The target was the RNA polymerase subunit sigma-70 from the Terrabacteria group, possibly a single domain of it.

Target sequence: MTYDDVLLLLEAPGLALRDLAAATERYERAFTRVAGGAIRYDKENVQGGGGDPDMPLIMVAQRSIELDEAQRAYTVAVEAAEHAIGILPDWRKQFVLASRYVDTPALTWPQIAEALGLSLRQTYRMKNNAINDICKMTDGRVLAAVS

Starting minibinder: MSEELEAAARTVIVELEKILEVAEELKAKGSKDKERKKELYEKSEALYESMAKAMRGPLGREIRKLFARILLALAA

In silico complex, binder last:
Amino acid sequence: MTYDDVLLLLEAPGLALRDLAAATERYERAFTRVAGGAIRYDKENVQGGGGDPDMPLIMVAQRSIELDEAQRAYTVAVEAAEHAIGILPDWRKQFVLASRYVDTPALTWPQIAEALGLSLRQTYRMKNNAINDICKMTDGRVLAAVS
Amino acid sequence: MSEELEAAARTVIVELEKILEVAEELKAKGSKDKERKKELYEKSEALYESMAKAMRGPLGREIRKLFARILLALAA
């Protein structure tokens, strides 16, 4: 894998988590409208919009499918990132990458530096060395093993 | 995960939770007891290293989160 390939792999959990949070919010909003949220007995704004009375339930079902898809995408992204990080023999390099890119809530770079007793510069160097180690350990071998 | 690996991970979680409680207590008191903090750090590091190669999935993430919280509490 290239450096950029590894970085994309590491960033995928955070992006998938954002998508999962959005899908969760959309599901909850749709569910609230069915379960007791938006419908009012004196509301006349249904004129001209005489929509399908099943539409709120259809929307909940659609949002549920999207939520399940977002959950699976997040799980896959986390497992792929953890697999790549798990190749590293150095627990400090694993900690830097996992605590920044996989764990929730993510540690900030200053928090990681503080936790490990390193300067920010040393912390960024450890991150880059960890990514480069993954690149070297996956170069020329991973494609043959996966196919 | 094997039953043995899962049991070991749960034991490490219990031990790290005990250490975290003490570390957060020291932080809340503003303690400057360097020898106590060093002892807790070394014990936590040894526990974490014992599980480092098995650190995938929910139990591994919990262990890493506990370890991070301990390190941050002791650094304070």

All structures and binding effects described here were computed rather than measured, so they remain predictions, however plausible.

## Mutant 1: R56->I

The binder mutation R56->I was predicted to improve binding greatly. In the loop between helices 2 and 3, arginine had lain against the target's H83 and hydrogen-bonded to it. Isoleucine gave up that bond but rested against both E82 and H83, while the binder's L71 and L72 picked up the target's F95 and L107. A compact hydrophobic side chain probably fitted this helix surface better than a long, flexible one. This became the working design.

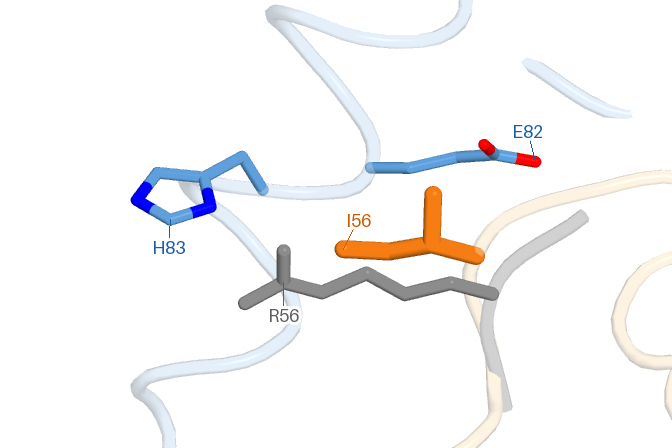
R56->I beside the target's E82 and H83, with the old side chain gray, the new one orange and target residues blue. Throughout, dashed lines are the polar contacts of just the one model drawn; some don't hold up in repeat predictions, and the text doesn't count them.

## Mutant 2: K34->E

With K34->E in the binder's helix 2, computed binding stayed about level. Neither residue made lasting contact with the target, which presumably explains why reversing the charge mattered so little. The mutation was not kept.

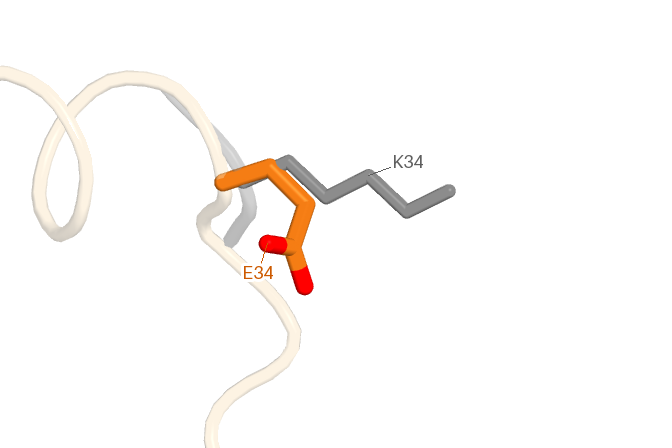
K34->E, with no target residue near enough to draw.

## Mutant 3: E3->P

The predicted effect of E3->P was neutral. This binder position lay off the interface at the start of helix 1, where proline is usually tolerated. The working design stayed as it was.

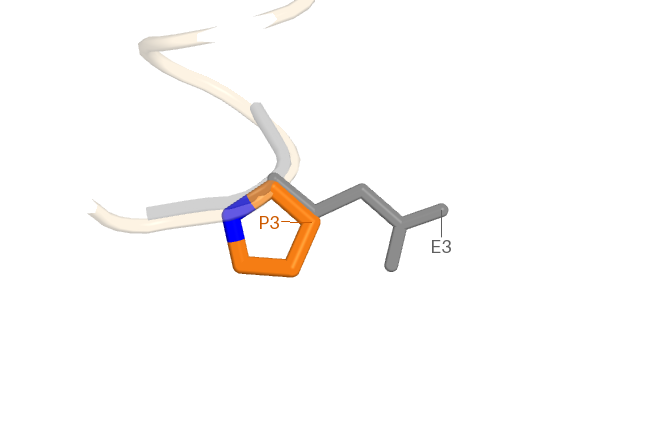
E3->P, with no target residue within drawing range.

## Mutant 4: M55->E

M55->E, in the binder's loop, was predicted to destabilize the complex severely. Methionine had only grazed the target's E82 and Q94, and glutamate held no contact. Its neighbours suffered too: I56 left E82 and H83, and G57 lost its backbone hydrogen bond to E82. Putting an acid near E82 may have pushed the loop away, and the methionine was retained.

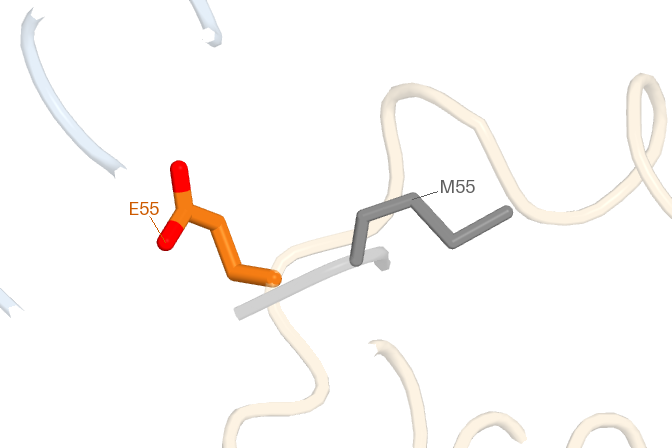
M55->E, with the old binder overlaid on the new pose and no target residue close enough to show.

## Mutant 5: E17->K, E42->D, L72->F

Computed binding fell sharply when E17->K, E42->D and L72->F were combined. Binder positions 17 and 42 were off the interface before and after. In helix 3, L72 had nestled against the target's L107, Q111 and A115, whereas phenylalanine met E114 and A115. The binder's R61 and R64 also lost packing against E82 and D103, respectively. The ring was the obvious suspect, but this mutant could not separate the three mutations, and all were dropped.

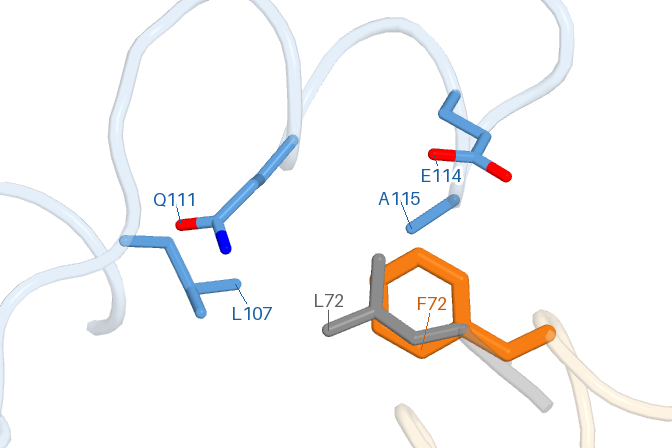
L72->F among the target's L107, Q111, E114 and A115.

## Mutant 6: R61->W

R61->W had a strongly negative predicted effect. From the binder's helix 3, arginine had lain along the target's V78 and E82 and formed a salt bridge with E82. Tryptophan settled against Y74 and D103 instead, and the binder's I56 and R64 lost their packing with E82. The new aromatic contacts apparently could not replace the charge pair, so arginine stayed.

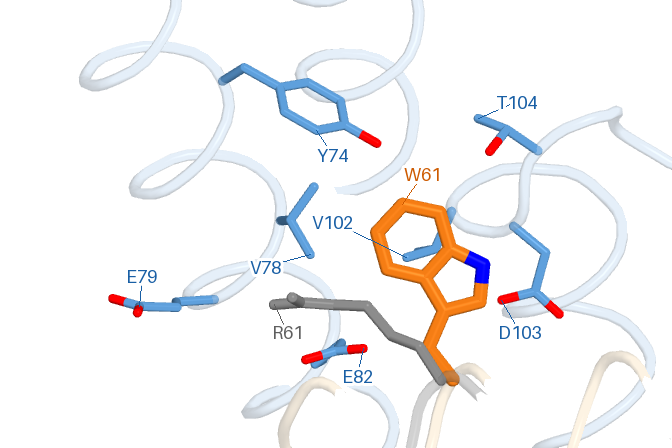
R61->W with nearby target residues, including Y74, V78, E82 and D103.

## Mutant 7: E45->D

E45->D, in the binder's helix 2, was predicted to impair binding badly. Glutamate had leaned on the target's W91, hydrogen-bonded to it and formed a salt bridge with R92. Aspartate still touched W91 but made neither polar interaction. With the charge unchanged, the likely problem was reach, since aspartate is one methylene shorter. It was discarded.

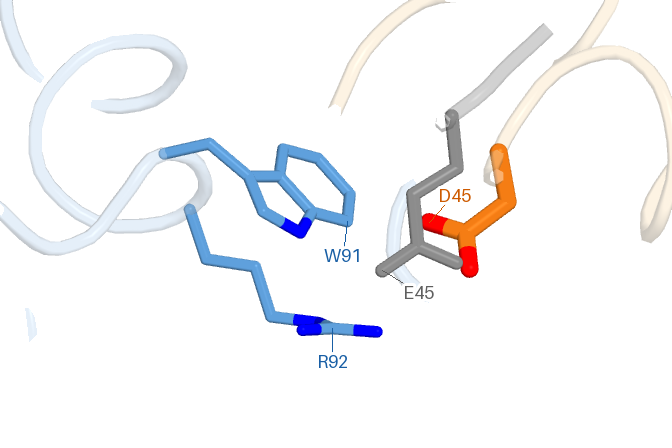
E45->D next to the target's W91 and R92.

## Mutant 8: A52->S, L72->F

Together, A52->S and L72->F sent computed binding far down. In the binder's helix 2, A52 had merely brushed the target's Q94, while S52 hydrogen-bonded to it through the backbone. F72 kept leucine's partners and added E114. However, the binder's R61 and R64 no longer lay against E82, and L71 left F95. The ring may have unsettled helix 3, though serine's share was unresolved. Neither mutation was adopted.

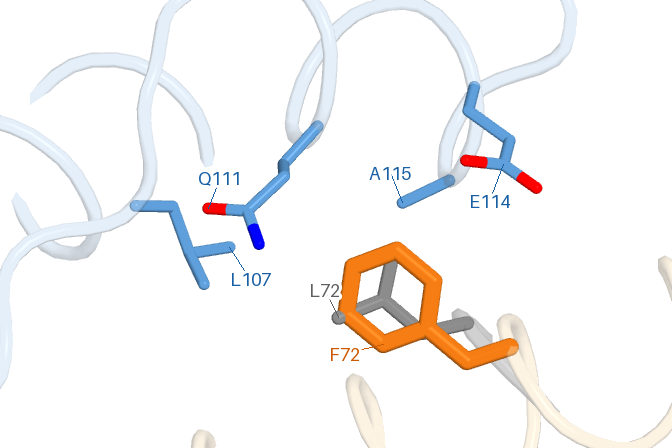
L72->F facing L107, Q111, E114 and A115 of the target.

## Mutant 9: E49->D, L72->M

The pair E49->D and L72->M was predicted to destabilize the complex markedly. The binder's E49, in helix 2, had touched and hydrogen-bonded to the target's W91, which aspartate scarcely reached. M72 kept Q111 and A115 but lost L107, and the binder's R64 lost packing with E82. Either mutation could have been responsible, and the working design was unchanged.

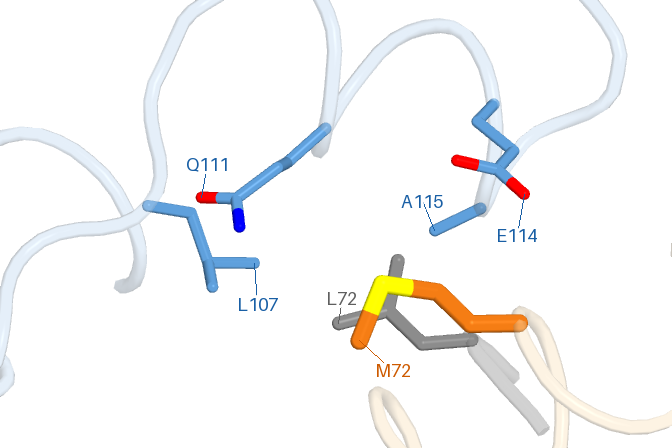
L72->M near the target's L107, Q111, E114 and A115.

## Mutant 10: A54->I, G60->L

Computed binding went up with A54->I and G60->L. These positions flanked the binder's loop, in helices 2 and 3, and neither engaged the target before or after. Elsewhere, the binder's R64 gave up E82, including a salt bridge, and exchanged packing against D103 for F95. K65 gained the target's D103, and L72 gained E114. Larger hydrophobic residues may have firmed up the binder around its loop, but the contacts did not establish the cause. Both entered the working design.

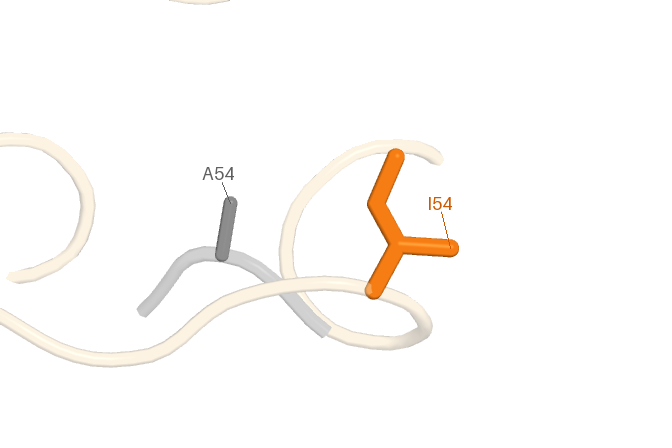
A54->I, with the old binder superposed on the new pose and no target residue near enough to appear.

## Mutant 11: E45->M, G57->Y, A68->V

For E45->M, G57->Y and A68->V together, the predicted effect was large and negative. M45 remained against the target's W91 but lost the hydrogen bond and the R92 salt bridge, as aspartate had. Y57 turned a glancing loop contact with E82 into fuller packing, and V68 in helix 3 added L107 to F95. Meanwhile the binder's K65, L72 and A75 lost D103, Q111 and E114, respectively. Losing E45 plausibly contributed, although the added bulk might also have hurt. None was carried forward.

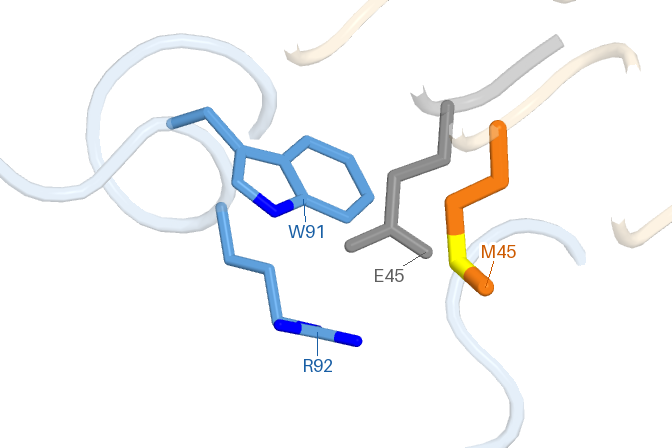
E45->M alongside the target's W91 and R92.

## Mutant 12: L72->F

On its own, L72->F was predicted to impair binding substantially. Phenylalanine kept the target's Q111, E114 and A115 and added L107, but the binder's A75 came off E114. The ring was probably too bulky for helix 3 to seat properly. This implicated it in mutants 5 and 8 as well, and leucine remained.

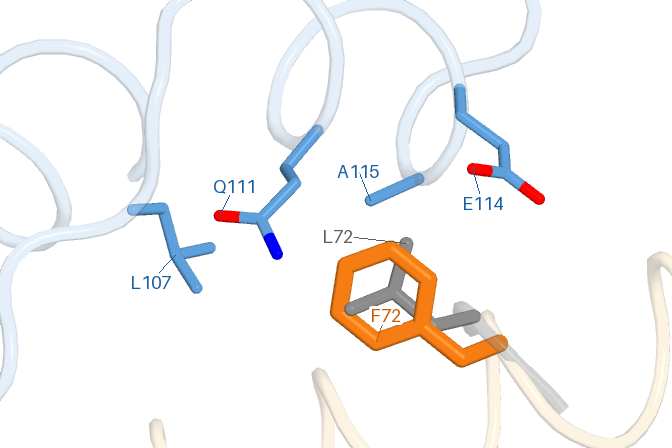
L72->F against the target's L107, Q111, E114 and A115.

## Mutant 13: Y41->F, E49->D, A52->S

Y41->F, E49->D and A52->S, all in the binder's helix 2, were together predicted to stabilize the complex. F41, like tyrosine, only skimmed the target's W91 and R92. D49 lay against W91, as E49 had in the current working design. S52 again made its backbone hydrogen bond to Q94, and the binder's K53 gained one to the backbone of the target's P89.

The new bonds may explain the gain, but no single mutation could be credited. D49 and S52 were acceptable in this setting, which cast further suspicion on position 72 in mutants 8 and 9. All three joined the working design.

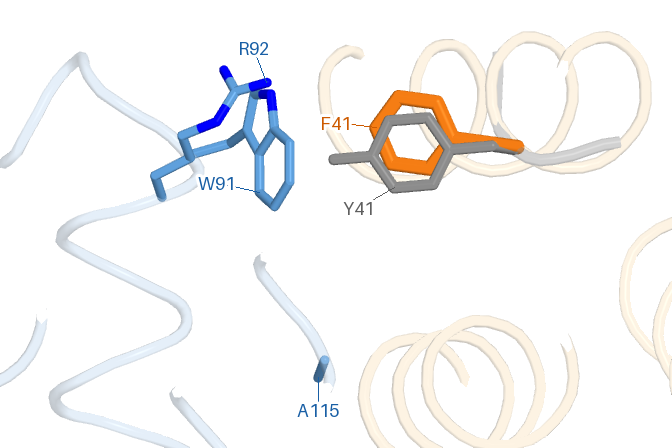
Y41->F with the target's W91, R92 and A115.

## Mutant 14: R64->K, F67->I

Computed binding dropped steeply with R64->K and F67->I, though the complex could not be modelled reliably. In the binder's helix 3, R64 had lain across the target's F95 and A98 and paired with D103, while F67 bridged W91 and F95. Lysine lacks arginine's flat guanidinium and isoleucine lacks a ring, so either might have fitted this aromatic patch poorly. The new contacts were unknown, and both mutations were set aside.

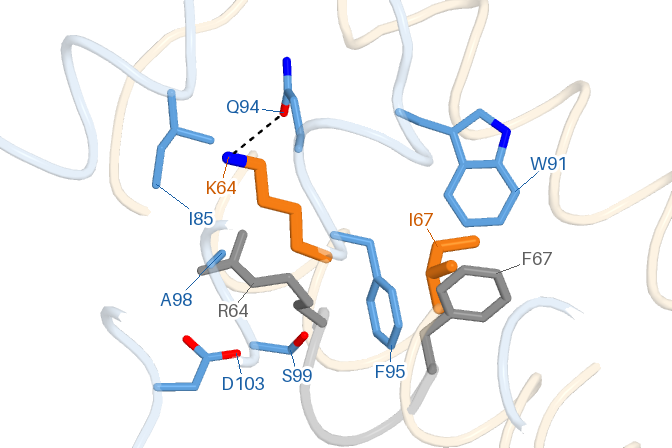
R64->K and F67->I near target residues including W91, F95, A98 and D103.

## Mutant 15: Y48->H

The predicted effect of Y48->H, in the binder's helix 2, was negative. Histidine still lay against the target's W91, but the binder's K53 lost its hydrogen bond to the P89 backbone. A smaller, more polar ring may have covered the tryptophan less well. Tyrosine was kept.

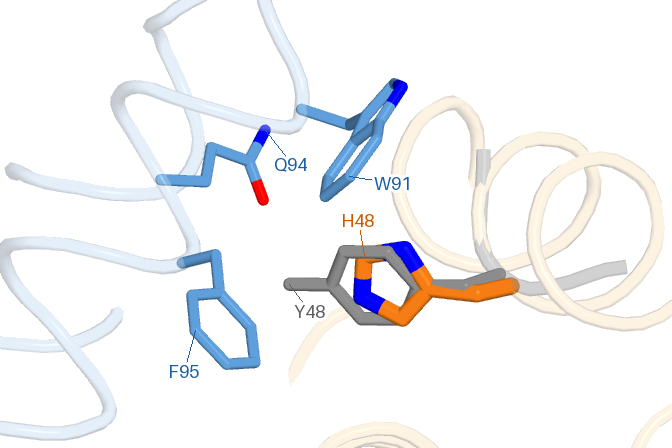
Y48->H beside the target's W91, Q94 and F95.

## Mutant 16: L71->W, A76->K

L71->W with A76->K was predicted to impair binding severely, and the model gave no trustworthy placement of the binder. Its L71 had sat against the target's F95 and A115, while the terminal A76 hardly reached E114. Tryptophan may have overfilled the leucine's site, but a role for lysine could not be excluded. Neither was retained.

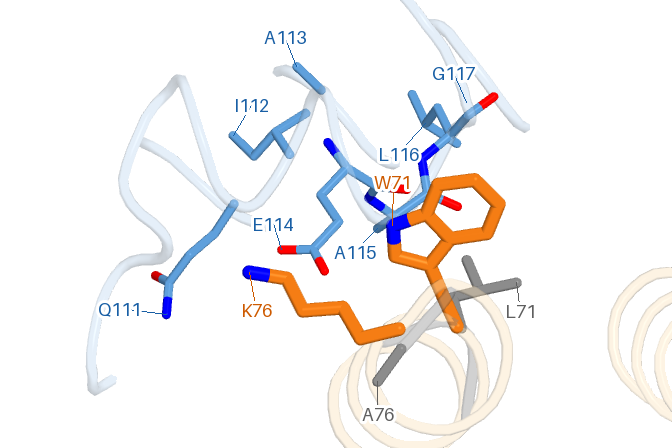
L71->W and A76->K, overlaid on the earlier design's pose, near target residues including Q111, E114, A115 and L116.

## The final design

The best design was mutant 13, carrying Y41->F, E49->D, A52->S, A54->I, R56->I and G60->L. Its interface was modelled confidently, and its computed binding was far above that of the start.

Final sequence: MSEELEAAARTVIVELEKILEVAEELKAKGSKDKERKKELFEKSEALYDSMSKIMIGPLLREIRKLFARILLALAA

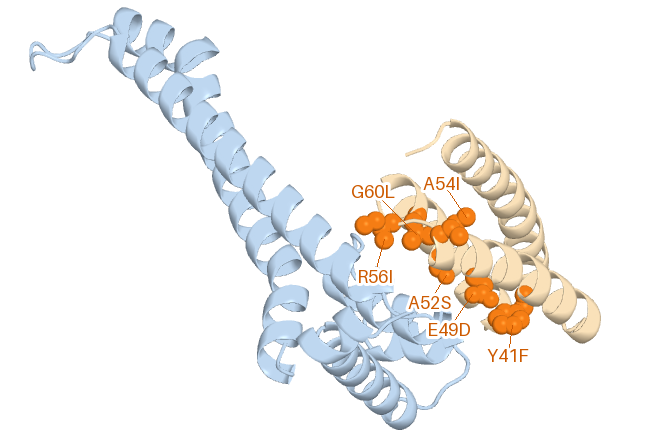
The final complex, with the target pale blue, the binder pale orange and side chains that differ from the start as orange spheres.

## What the target wants

The predictions favored nonpolar cover for the target's W91 and F95, provided by the binder's aromatic Y48 and F67 and aliphatic A68 and L71. Around this patch they favored charges with sufficient reach: the binder's E45 for W91 and R92, R61 for E82, and R64 for D103. The binder's S52, K53 and K65 added hydrogen bonds to Q94, P89 and T104.

In the binder's loop, the models preferred a compact hydrophobic residue at 56, against the target's E82 and H83, and methionine over an acid at 55. Larger hydrophobics at 54 and 60 were favorable as a pair. Against the target's Q111, E114 and A115, leucine was the best residue tried at binder position 72.

The predictions argued against shortening or neutralizing the binder's E45, trading R61 for an aromatic, putting histidine at 48, or crowding the end of helix 3 with large rings. New contacts often failed to make up for the ones they displaced.